Q: The target is a GTPase Der C-terminal KH-domain-like domain-containing protein from Bacteroidota: MKAVTGEVPTSELNTVILKAIESYHPPVVRGHPVKIKFVTQLPTATPSFAFFCNFPDDIKTPYRNYLENQLRSKFPLSGVPVRIYFRQK

The starting antibody Fv, numbered sequentially along its heavy (HC) and light (LC) chains, is: VH: EVQLVESGGGLVQPGGSLRLSCVASGLTNGVPHDSWVRQAPGKGLEWVSAIIEKYGRIYYSDSVKGRFTISRDSSMNTLYLQMDSLRVEDTAVYFCARAEFEESEPEDLDKLPVRYWGQGTLVTVSS VL: QSVVTQPPSVSAAPGQKVTISCSGGSFNFKFTDFSWYQQLPGTAPKLLIYDNNKRPSGIPDRFSGSKSGTSATLDITGLQTGDEADYYCGTFDLDLHVIVFGGGTKLTVL

Predicted complex (target, then binder):
């Protein structure tokens, strides 16, 4: 029986996301820089990605959409819903 | 509380096959992450394979990829490990292991401890 | 598998304290919690510590855990001869999506 494959390797994810952040940094909100430190894909049915950052509540919808668009542009996620979560770590 | 009971171990020659079973009883709390973890004589714990059946996710260690197949029969509440092309280095006690997490709290994936262990079943691969 | 390193053995007299270390080899372990497992001779492992520092019901408070960065520590105070066992740390590997274990530490109570 074949294993389900469709997970993006964590190293590749981080390379893509680091470049995306270098191209367009999260906006400063409430006077503090927002830093995204790490990303991984969660093992859920819907492609889901957890971003580990210092101020998750300060990452607003336009930037969430930017990150989603970056993921969709680099990985085979066409035609499926994608979930994005921000975790404080 | 969940209880796990393994069976199906035994003595087999290299190149042979065995099928291990793990019957679970008790109430599941959350989404199960079920695993086979093995322990060679005098050695430590090594994960072998895992399944999150609700999401259709299956994982194998590199040492068993292509030779072992994990599966689950939800109607029998039973986890299986089909072991083919067995090698001497596969000799170990095989434990059934379960972790559980809440679907609505994906941050719990960084907290996925093995809460339940079976007693283990011995697989000996020897000519 | 990812390397998680433990000392192979530790020992102390009854009533004393031991500390068992667990060093992670992967950066992603900074973002996961550690658990500890006790394996008494001839038995299956048992969950001893979860979420870095929490005890399941029935585990006495002389067992405690902590985490710093990618490393974790198990402290056992008031050692008893019944504590003689192998101790494993474990953490979820965010790349592999499975628990990975340290090599184990044999505790001898002298």
């Amino acid at each position: 029986m074949k294993a389900v494959t469709g997970e993006v390797p964590t190293s590749e994810l981080n390379t893509v996301i680091l470049k995306a952040i270098e191209s367009y940094h999260p906006p400063v909100v409430r006077g503090h820089p927002v830093k995204i430190k790490f990303v991984t894909q969660l093992p859920t049915a819907t492609p889901s990605f957890a971003f580990f950052c210092n101020f998750p509540d300060d990452i607003k919808t336009p930037y969430r959409n930017y990150l989603e668009n970056q993921l969709r542009s680099k990985f085979p996620l066409s035609g499926v819903p994608v979930r994005i979560y921000f975790r404080q770590k | 509380e969940v209880q796990l009971v393994e069976s199906g171990g035994g003595l087999v020659q290299p190149g042979g096959s065995l099928r291990l079973s793990c019957v679970a009883s008790g109430l599941t709390n959350g989404v199960p992450h079920d695993s086979w973890v093995r322990q060679a004589p005098g050695k430590g714990l090594e994960w072998v394979s895992a399944i999150i059946e609700k999401y259709g996710r299956i994982y194998y260690s590199d040492s068993v990829k292509g030779r072992f197949t994990i599966s689950r029969d939800s109607s029998m509440n039973t986890l299986y490990l089909q072991m083919d092309s067995l090698r001497v280095e596969d000799t170990a006690v095989y434990f059934c292991a379960r972790a559980e997490f809440e679907e609505s709290e994906p941050e719990d994936l960084d907290k996925l401890p093995v809460r339940y262990w079976g007693q283990g079943t011995l697989v000996t691969v020897s000519s | 598998q990812s390397v998680v390193t433990q000392p192979p053995s530790v020992s102390a007299a009854p009533g004393q304290k031991v500390t068992i270390s667990c060093s992670g080899g992967s950066f992603n372990f900074k973002f996961t919690d550690f658990s500890w497992y006790q394996q008494l001779p001839g038995t299956a492992p048992k969950l001893l510590i979860y979420d870095n520092n929490k005890r399941p019901s029935g585990i006495p408070d002389r067992f405690s855990g902590s985490k710093s960065g990618t490393s974790a520590t198990l402290d056992i105070t008031g050692l008893q001869t019944g504590d003689e066992a192998d101790y494993y740390c474990g953490t979820f590997d965010l790349d592999l999506h499975v628990i990975v274990f340290g090599g184990g530490t044999k505790l001898t109570v002298l």

A: All structures and outcomes here come from comparing computed predictions, not from measurements.

Q: What do HC E107→P and D108→Y do in CDR-H3?

A: The variant ranks better and becomes the best design so far. The start has no reliable placement on the target, whereas now HC P107 rests against target T44 and HC Y108 against target R87. Rings may offer better packing than the two acids, though neither change is tested alone.

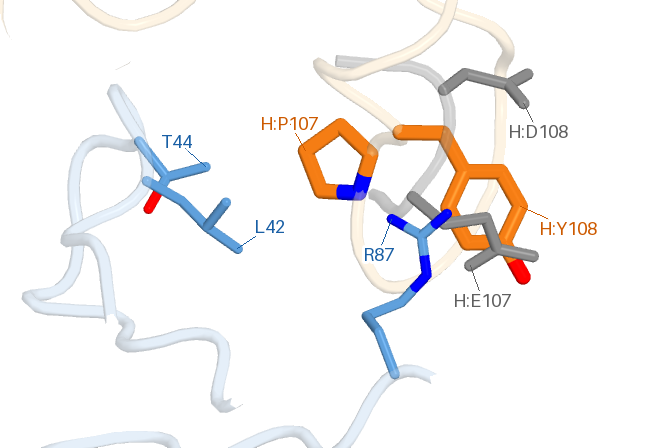
HC E107→P and D108→Y near target L42, T44 and R87, with the old binder overlaid on the new pose, old side chains gray, new ones orange and target residues blue. In every panel, a dashed line is a polar contact in that particular model; the text follows the consensus of the predictions, so the two can differ.

Q: What about HC Y55→D and P106→I with LC N28→H and F31→L?

A: Predicted binding is much weaker, with no dependable pose. Previously, HC Y55 meets target P43 and T44, HC P106 meets target Y85, and LC N28 meets target F38. LC F31 spans target K37, F38, F52 and K89. Removing aromatic rings from both chains plausibly costs too much packing.

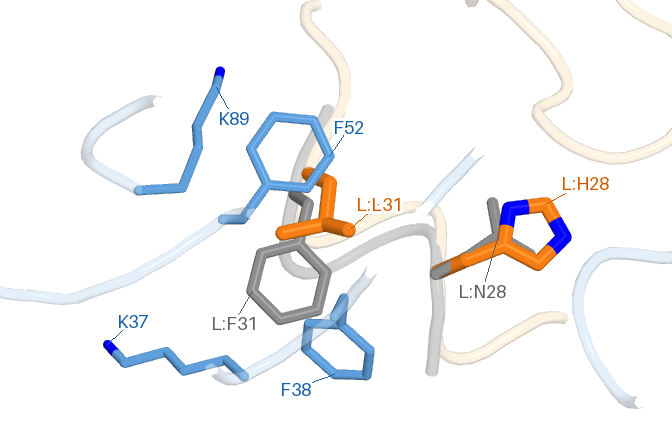
LC F31→L and N28→H with target K37, F38, F52 and K89.

Q: How do HC I52→V and LC F27→I fare?

A: Computed binding goes down, and the placement becomes uncertain. HC I52 in CDR-H2 touches target P43, and LC F27 in CDR-L1 touches target F38. Both replacements are hydrophobic but smaller, so they may fall short of those partners.

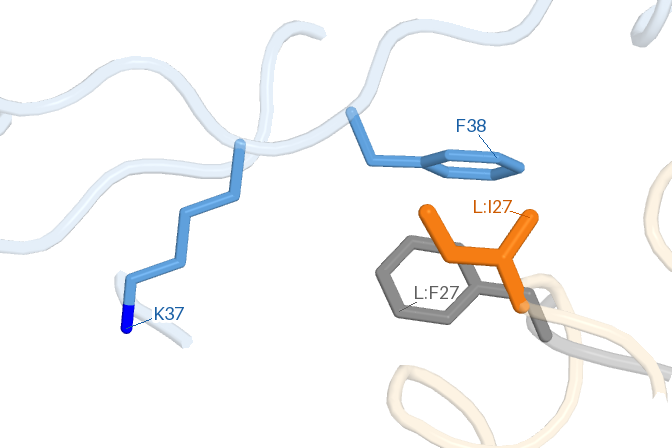
LC F27→I beside target K37 and F38.

Q: And HC Y108→E with LC L94→V?

A: This is a poorer predicted binder. HC E108 only grazes target R87, suggesting that ring packing serves better here than an opposite charge. In CDR-L3, LC V94 touches target T10 and T40, but lacks leucine's backbone hydrogen bonds to them and its contacts with target F38 and F52.

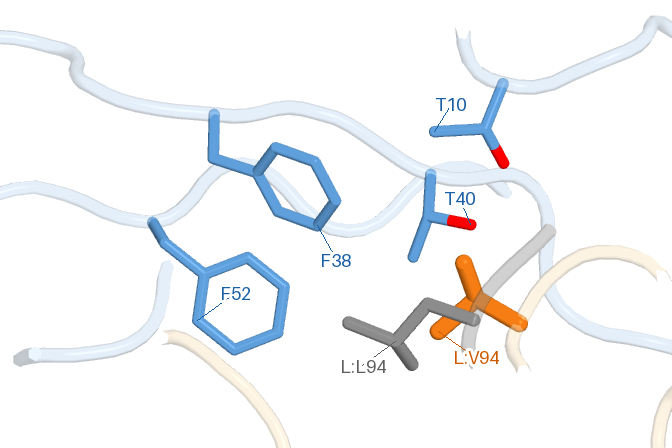
LC L94→V among target T10, F38, T40 and F52.

Q: What comes of HC I52→V, Y55→N, R57→Y and P106→W?

A: The variant ranks worse and has no convincing pose. The original three CDR-H2 residues all touch target P43, while HC P106 lies against target Y85. HC R57 also forms a salt bridge with target E7 and hydrogen bonds to the target backbone at T5 and T44. With so much altered, no single change can be blamed.

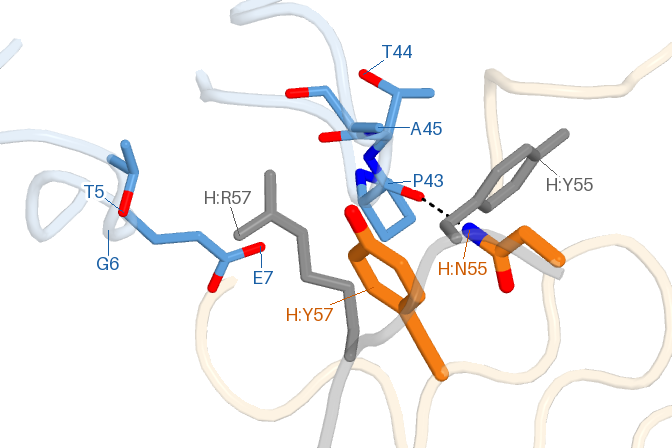
HC R57→Y and Y55→N near target T5, E7, P43 and T44.

Q: What about HC Y108→L and L109→Y with LC F31→D and D95→T?

A: Predicted affinity decreases, and no trustworthy pose emerges. Beforehand, HC Y108 contacts target R87, HC L109 contacts target L42 and P43, and LC D95 hydrogen-bonds to target T10. One possible cost is putting a charge at LC 31, beside the rings of target F38 and F52.

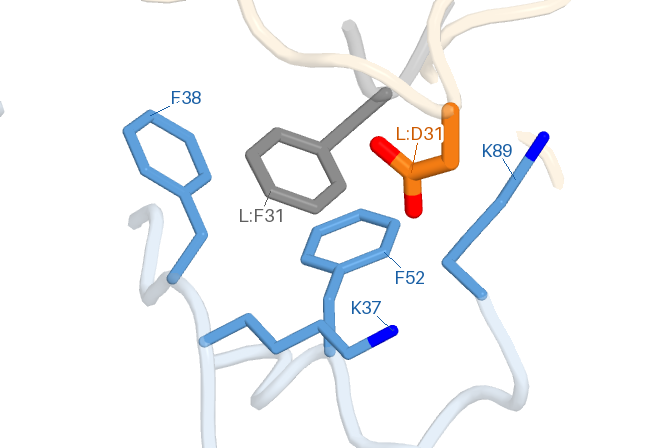
LC F31→D overlaid on the earlier pose, with target K37, F38, F52 and K89.

Q: What happens with HC N29→P, V31→I and Y55→W plus LC T32→S?

A: Computed binding goes up, and all four changes enter the best design so far. HC W55 keeps tyrosine's contacts with target P43 and T44 and adds A45, while HC R57 gains a hydrogen bond to the target P43 backbone. The larger ring may cover this loop better. The other three positions have no consistent target contact before or after, but could contribute indirectly.

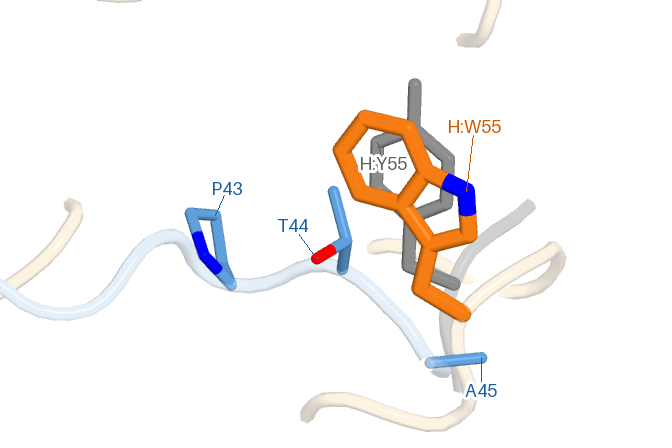
HC Y55→W beside target P43, T44 and A45.

Q: How about HC Y59→V and F101→R with LC D95→Y?

A: Predicted binding is weaker, and the pose moves. HC V59 loses tyrosine's hydrogen bond and packing with target E7, and HC R101 loses a faint contact with target P43. LC Y95 touches target T10, S11 and F38 but gives up aspartate's hydrogen bonds to T10. The added packing apparently fails to compensate.

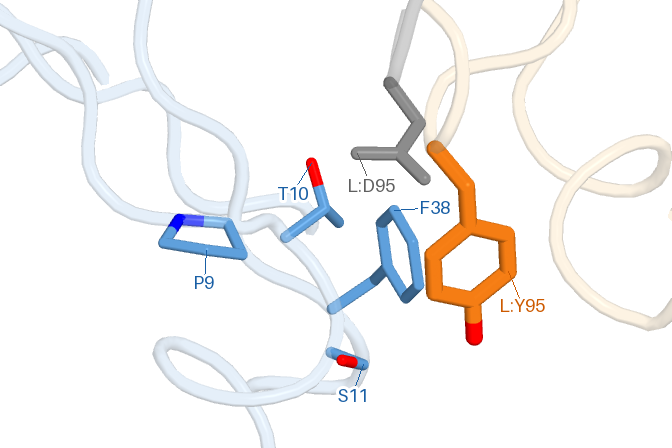
LC D95→Y with target P9, T10, S11 and F38.

Q: And HC I52→F and R57→F with LC F31→T?

A: This variant ranks far worse and cannot be placed reliably. Phenylalanine cannot reproduce HC R57's polar contacts with target E7, P43 and T44, and HC F52 may crowd target P43. LC T31 also offers less surface to target F38 and F52. Any of these could contribute.

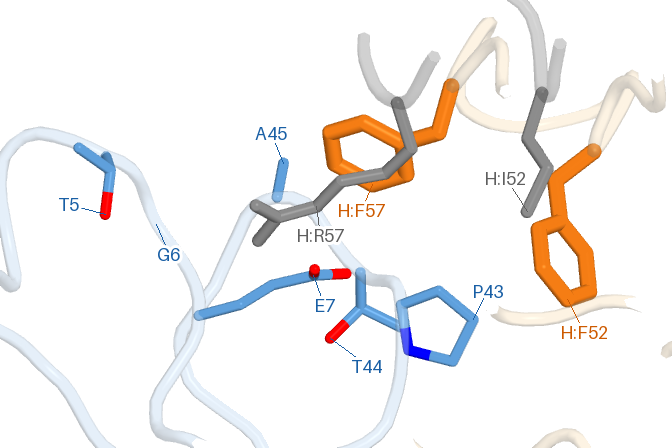
HC R57→F and I52→F near target E7, P43, T44 and A45.

Q: What do HC R57→S and Y108→H do?

A: Predicted affinity decreases sharply. HC S57 still hydrogen-bonds to the target P43 backbone, but loses arginine's packing and its salt bridge with target E7. HC H108 stays against target R87, while LC D33 loses its salt bridge to target K89. Serine may be too small here, though histidine could share the blame.

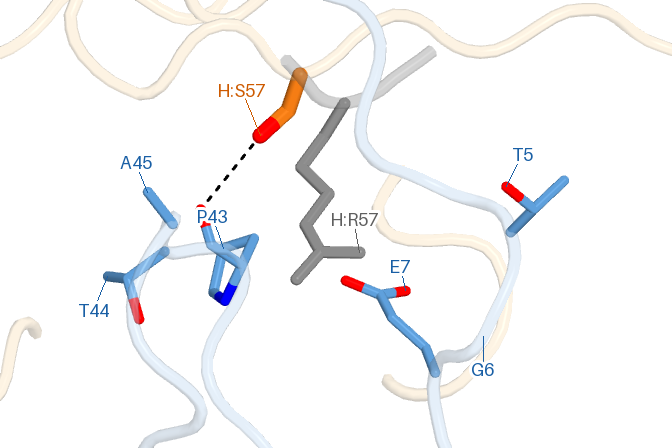
HC R57→S near target E7, P43, T44 and A45.

Q: How does HC D110→S with LC D95→K compare?

A: It is a poorer predicted binder. HC S110 loses aspartate's salt bridges to target R87 and K89, and the bridge from LC D33 to target K89 goes too. LC K95 touches target T10 without the former hydrogen bonds. The basic patch on the target probably needs acidic partners.

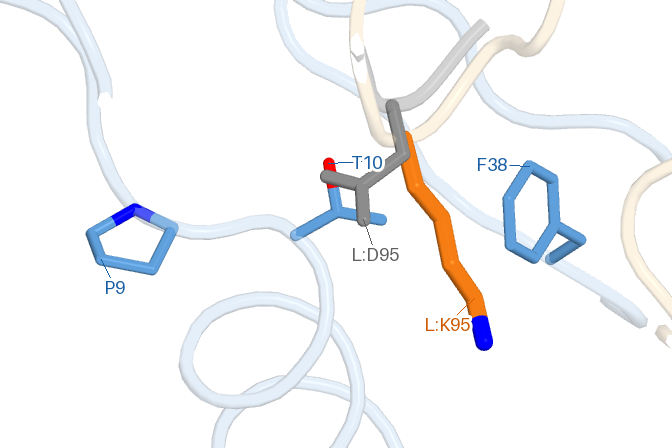
LC D95→K beside target P9, T10 and F38.

Q: What about HC I52→Y and L109→I with LC F31→I and L94→T?

A: Computed binding goes down. Both HC replacements keep their partners on the target loop. LC I31 still meets target F38 and F52 but loses K37, and LC T94 trades a backbone hydrogen bond to target T40 for a bond to T10. HC W55 and R57 lose contact with target P43, perhaps displaced by the bulkier HC Y52.

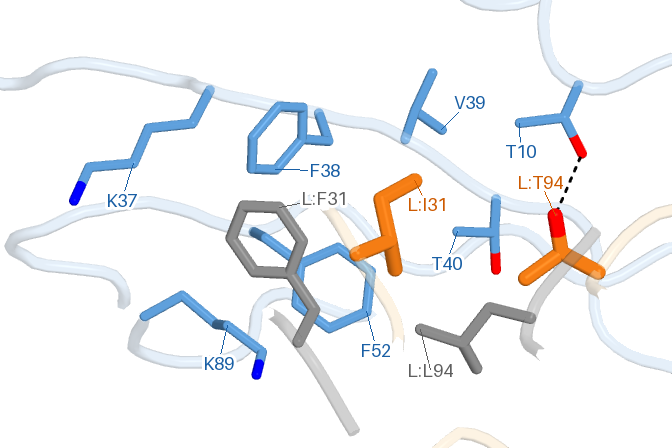
LC F31→I and L94→T among target T10, K37, F38, T40, F52 and K89.

Q: What follows from HC R57→Y and E103→P with LC D95→S?

A: Predicted affinity increases, making this the best design so far. HC Y57 gives up the salt bridge but lies against target E7, P43 and T44, keeping a hydrogen bond to the T44 backbone. LC S95 bonds to target T10 through its own backbone, and HC 103 has no lasting contact either way. CDR-H3 contacts also shift: HC Y108 gains target L42 and Y85, while HC E105 loses target R83 and Y85. Broader packing may explain the gain, but HC R57→Y also appears in an earlier, poorer variant, so its companions seem to matter.

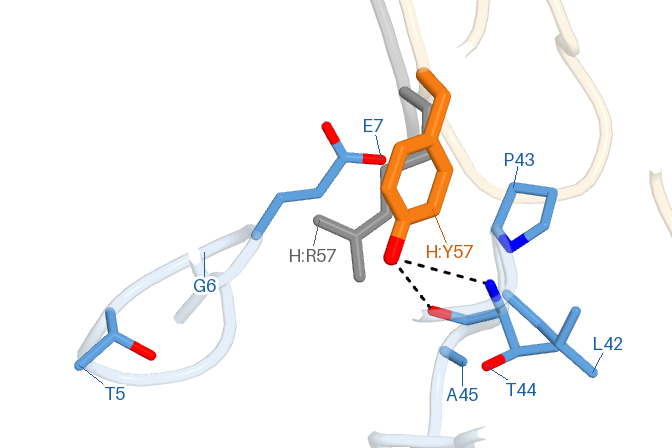
HC R57→Y with target E7, L42, P43 and T44.

Q: And HC Y57→H, P106→A and P107→A with LC L94→D?

A: Predicted binding is far weaker, with no credible pose. HC Y57 and P107 both cover target P43 and T44, and HC P106 meets target Y85. Alanines may loosen CDR-H3, while LC D94 brings a charge to where leucine nestles against target F38, T40 and F52.

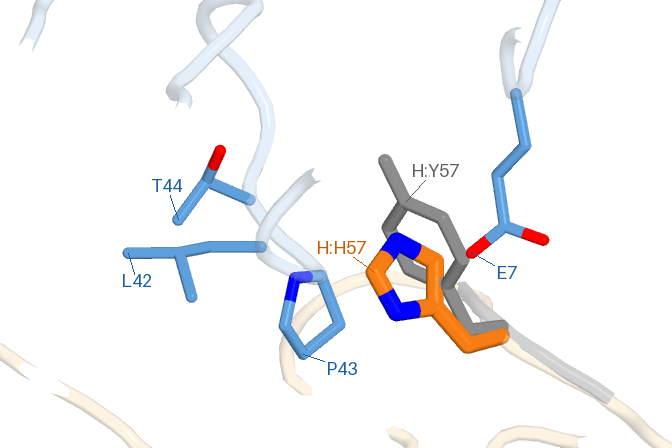
HC Y57→H overlaid on the earlier pose, with target E7, L42, P43 and T44.

Q: How do HC P106→Y, Y108→W and L109→F fare with LC L94→Y?

A: The variant ranks worse. HC Y106 loses target Y85 and HC W108 loses target L42, while HC F109 moves from target P43 to T40, L42 and A50. LC Y94 keeps leucine's packing partners. The pose shifts and HC I52 and W55 leave target P43, suggesting that the added bulk pushes CDR-H2 off the loop.

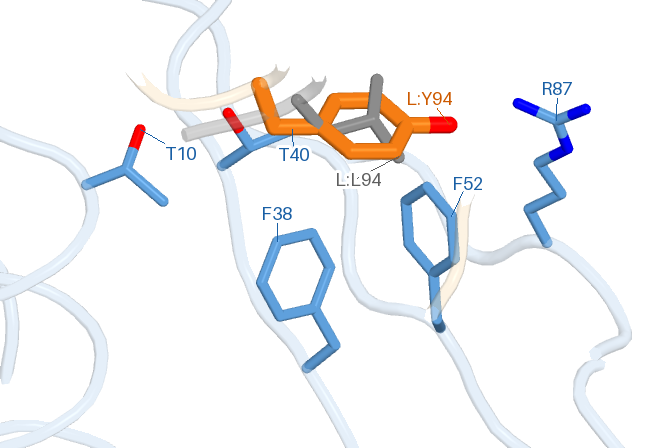
LC L94→Y among target T10, F38, T40, F52 and R87.

Q: What about HC R115→K with LC K30→E and N52→D?

A: Computed binding is about the same, so these changes are not kept. None of the original residues holds a steady target contact, and afterward only LC E30 brushes target K89. HC Y57 and Y59 lose some interactions, including with target E7, and the contacts do not explain why that costs nothing evident.

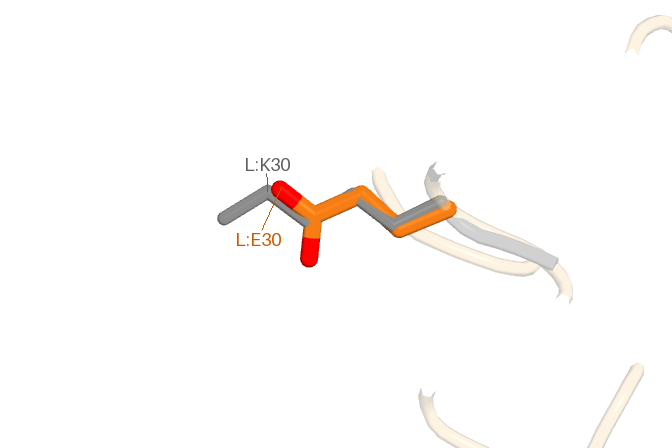
LC K30→E, with no target residue near enough to draw.

Q: Which design is best overall?

A: It carries HC N29→P, V31→I, Y55→W, R57→Y, E103→P, E107→P and D108→Y, with LC T32→S and D95→S. It ranks far better than the start, and its predicted interface is moderately confident. Its sequence is: VH: EVQLVESGGGLVQPGGSLRLSCVASGLTPGIPHDSWVRQAPGKGLEWVSAIIEKWGYIYYSDSVKGRFTISRDSSMNTLYLQMDSLRVEDTAVYFCARAEFEPSEPPYLDKLPVRYWGQGTLVTVSS VL: QSVVTQPPSVSAAPGQKVTISCSGGSFNFKFSDFSWYQQLPGTAPKLLIYDNNKRPSGIPDRFSGSKSGTSATLDITGLQTGDEADYYCGTFDLSLHVIVFGGGTKLTVL

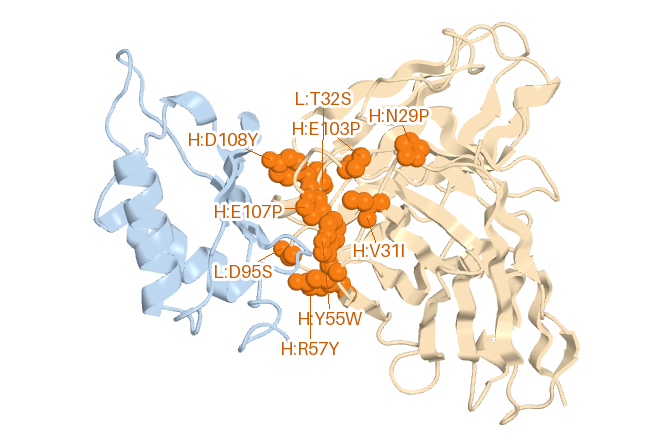
The final complex, with the target pale blue, the binder pale orange and side chains that differ from the start as orange spheres.

Q: What does this target want from a binder?

A: The changes come in groups, so each position's preference is an inference. Around the target's P43–T44 loop, the predictions favor large aromatics at HC 55 and 57, supported by HC I52, P107 and L109. Beside target Y85 and R87, they favor HC P106 and Y108. The target's F38 and F52 patch suits hydrophobic LC F31 and L94.

The favored polar partners are acidic HC D110 and LC D33 at the target's R87 and K89 patch, hydrogen-bonding HC Y59 and LC H97 at target E7, and a small residue such as LC S95 at target T10. The predictions disfavor variants that put acids against the aromatic patch, shrink the main packing residues, remove the HC D110 salt bridges or crowd the CDR3 loops with several larger rings at once.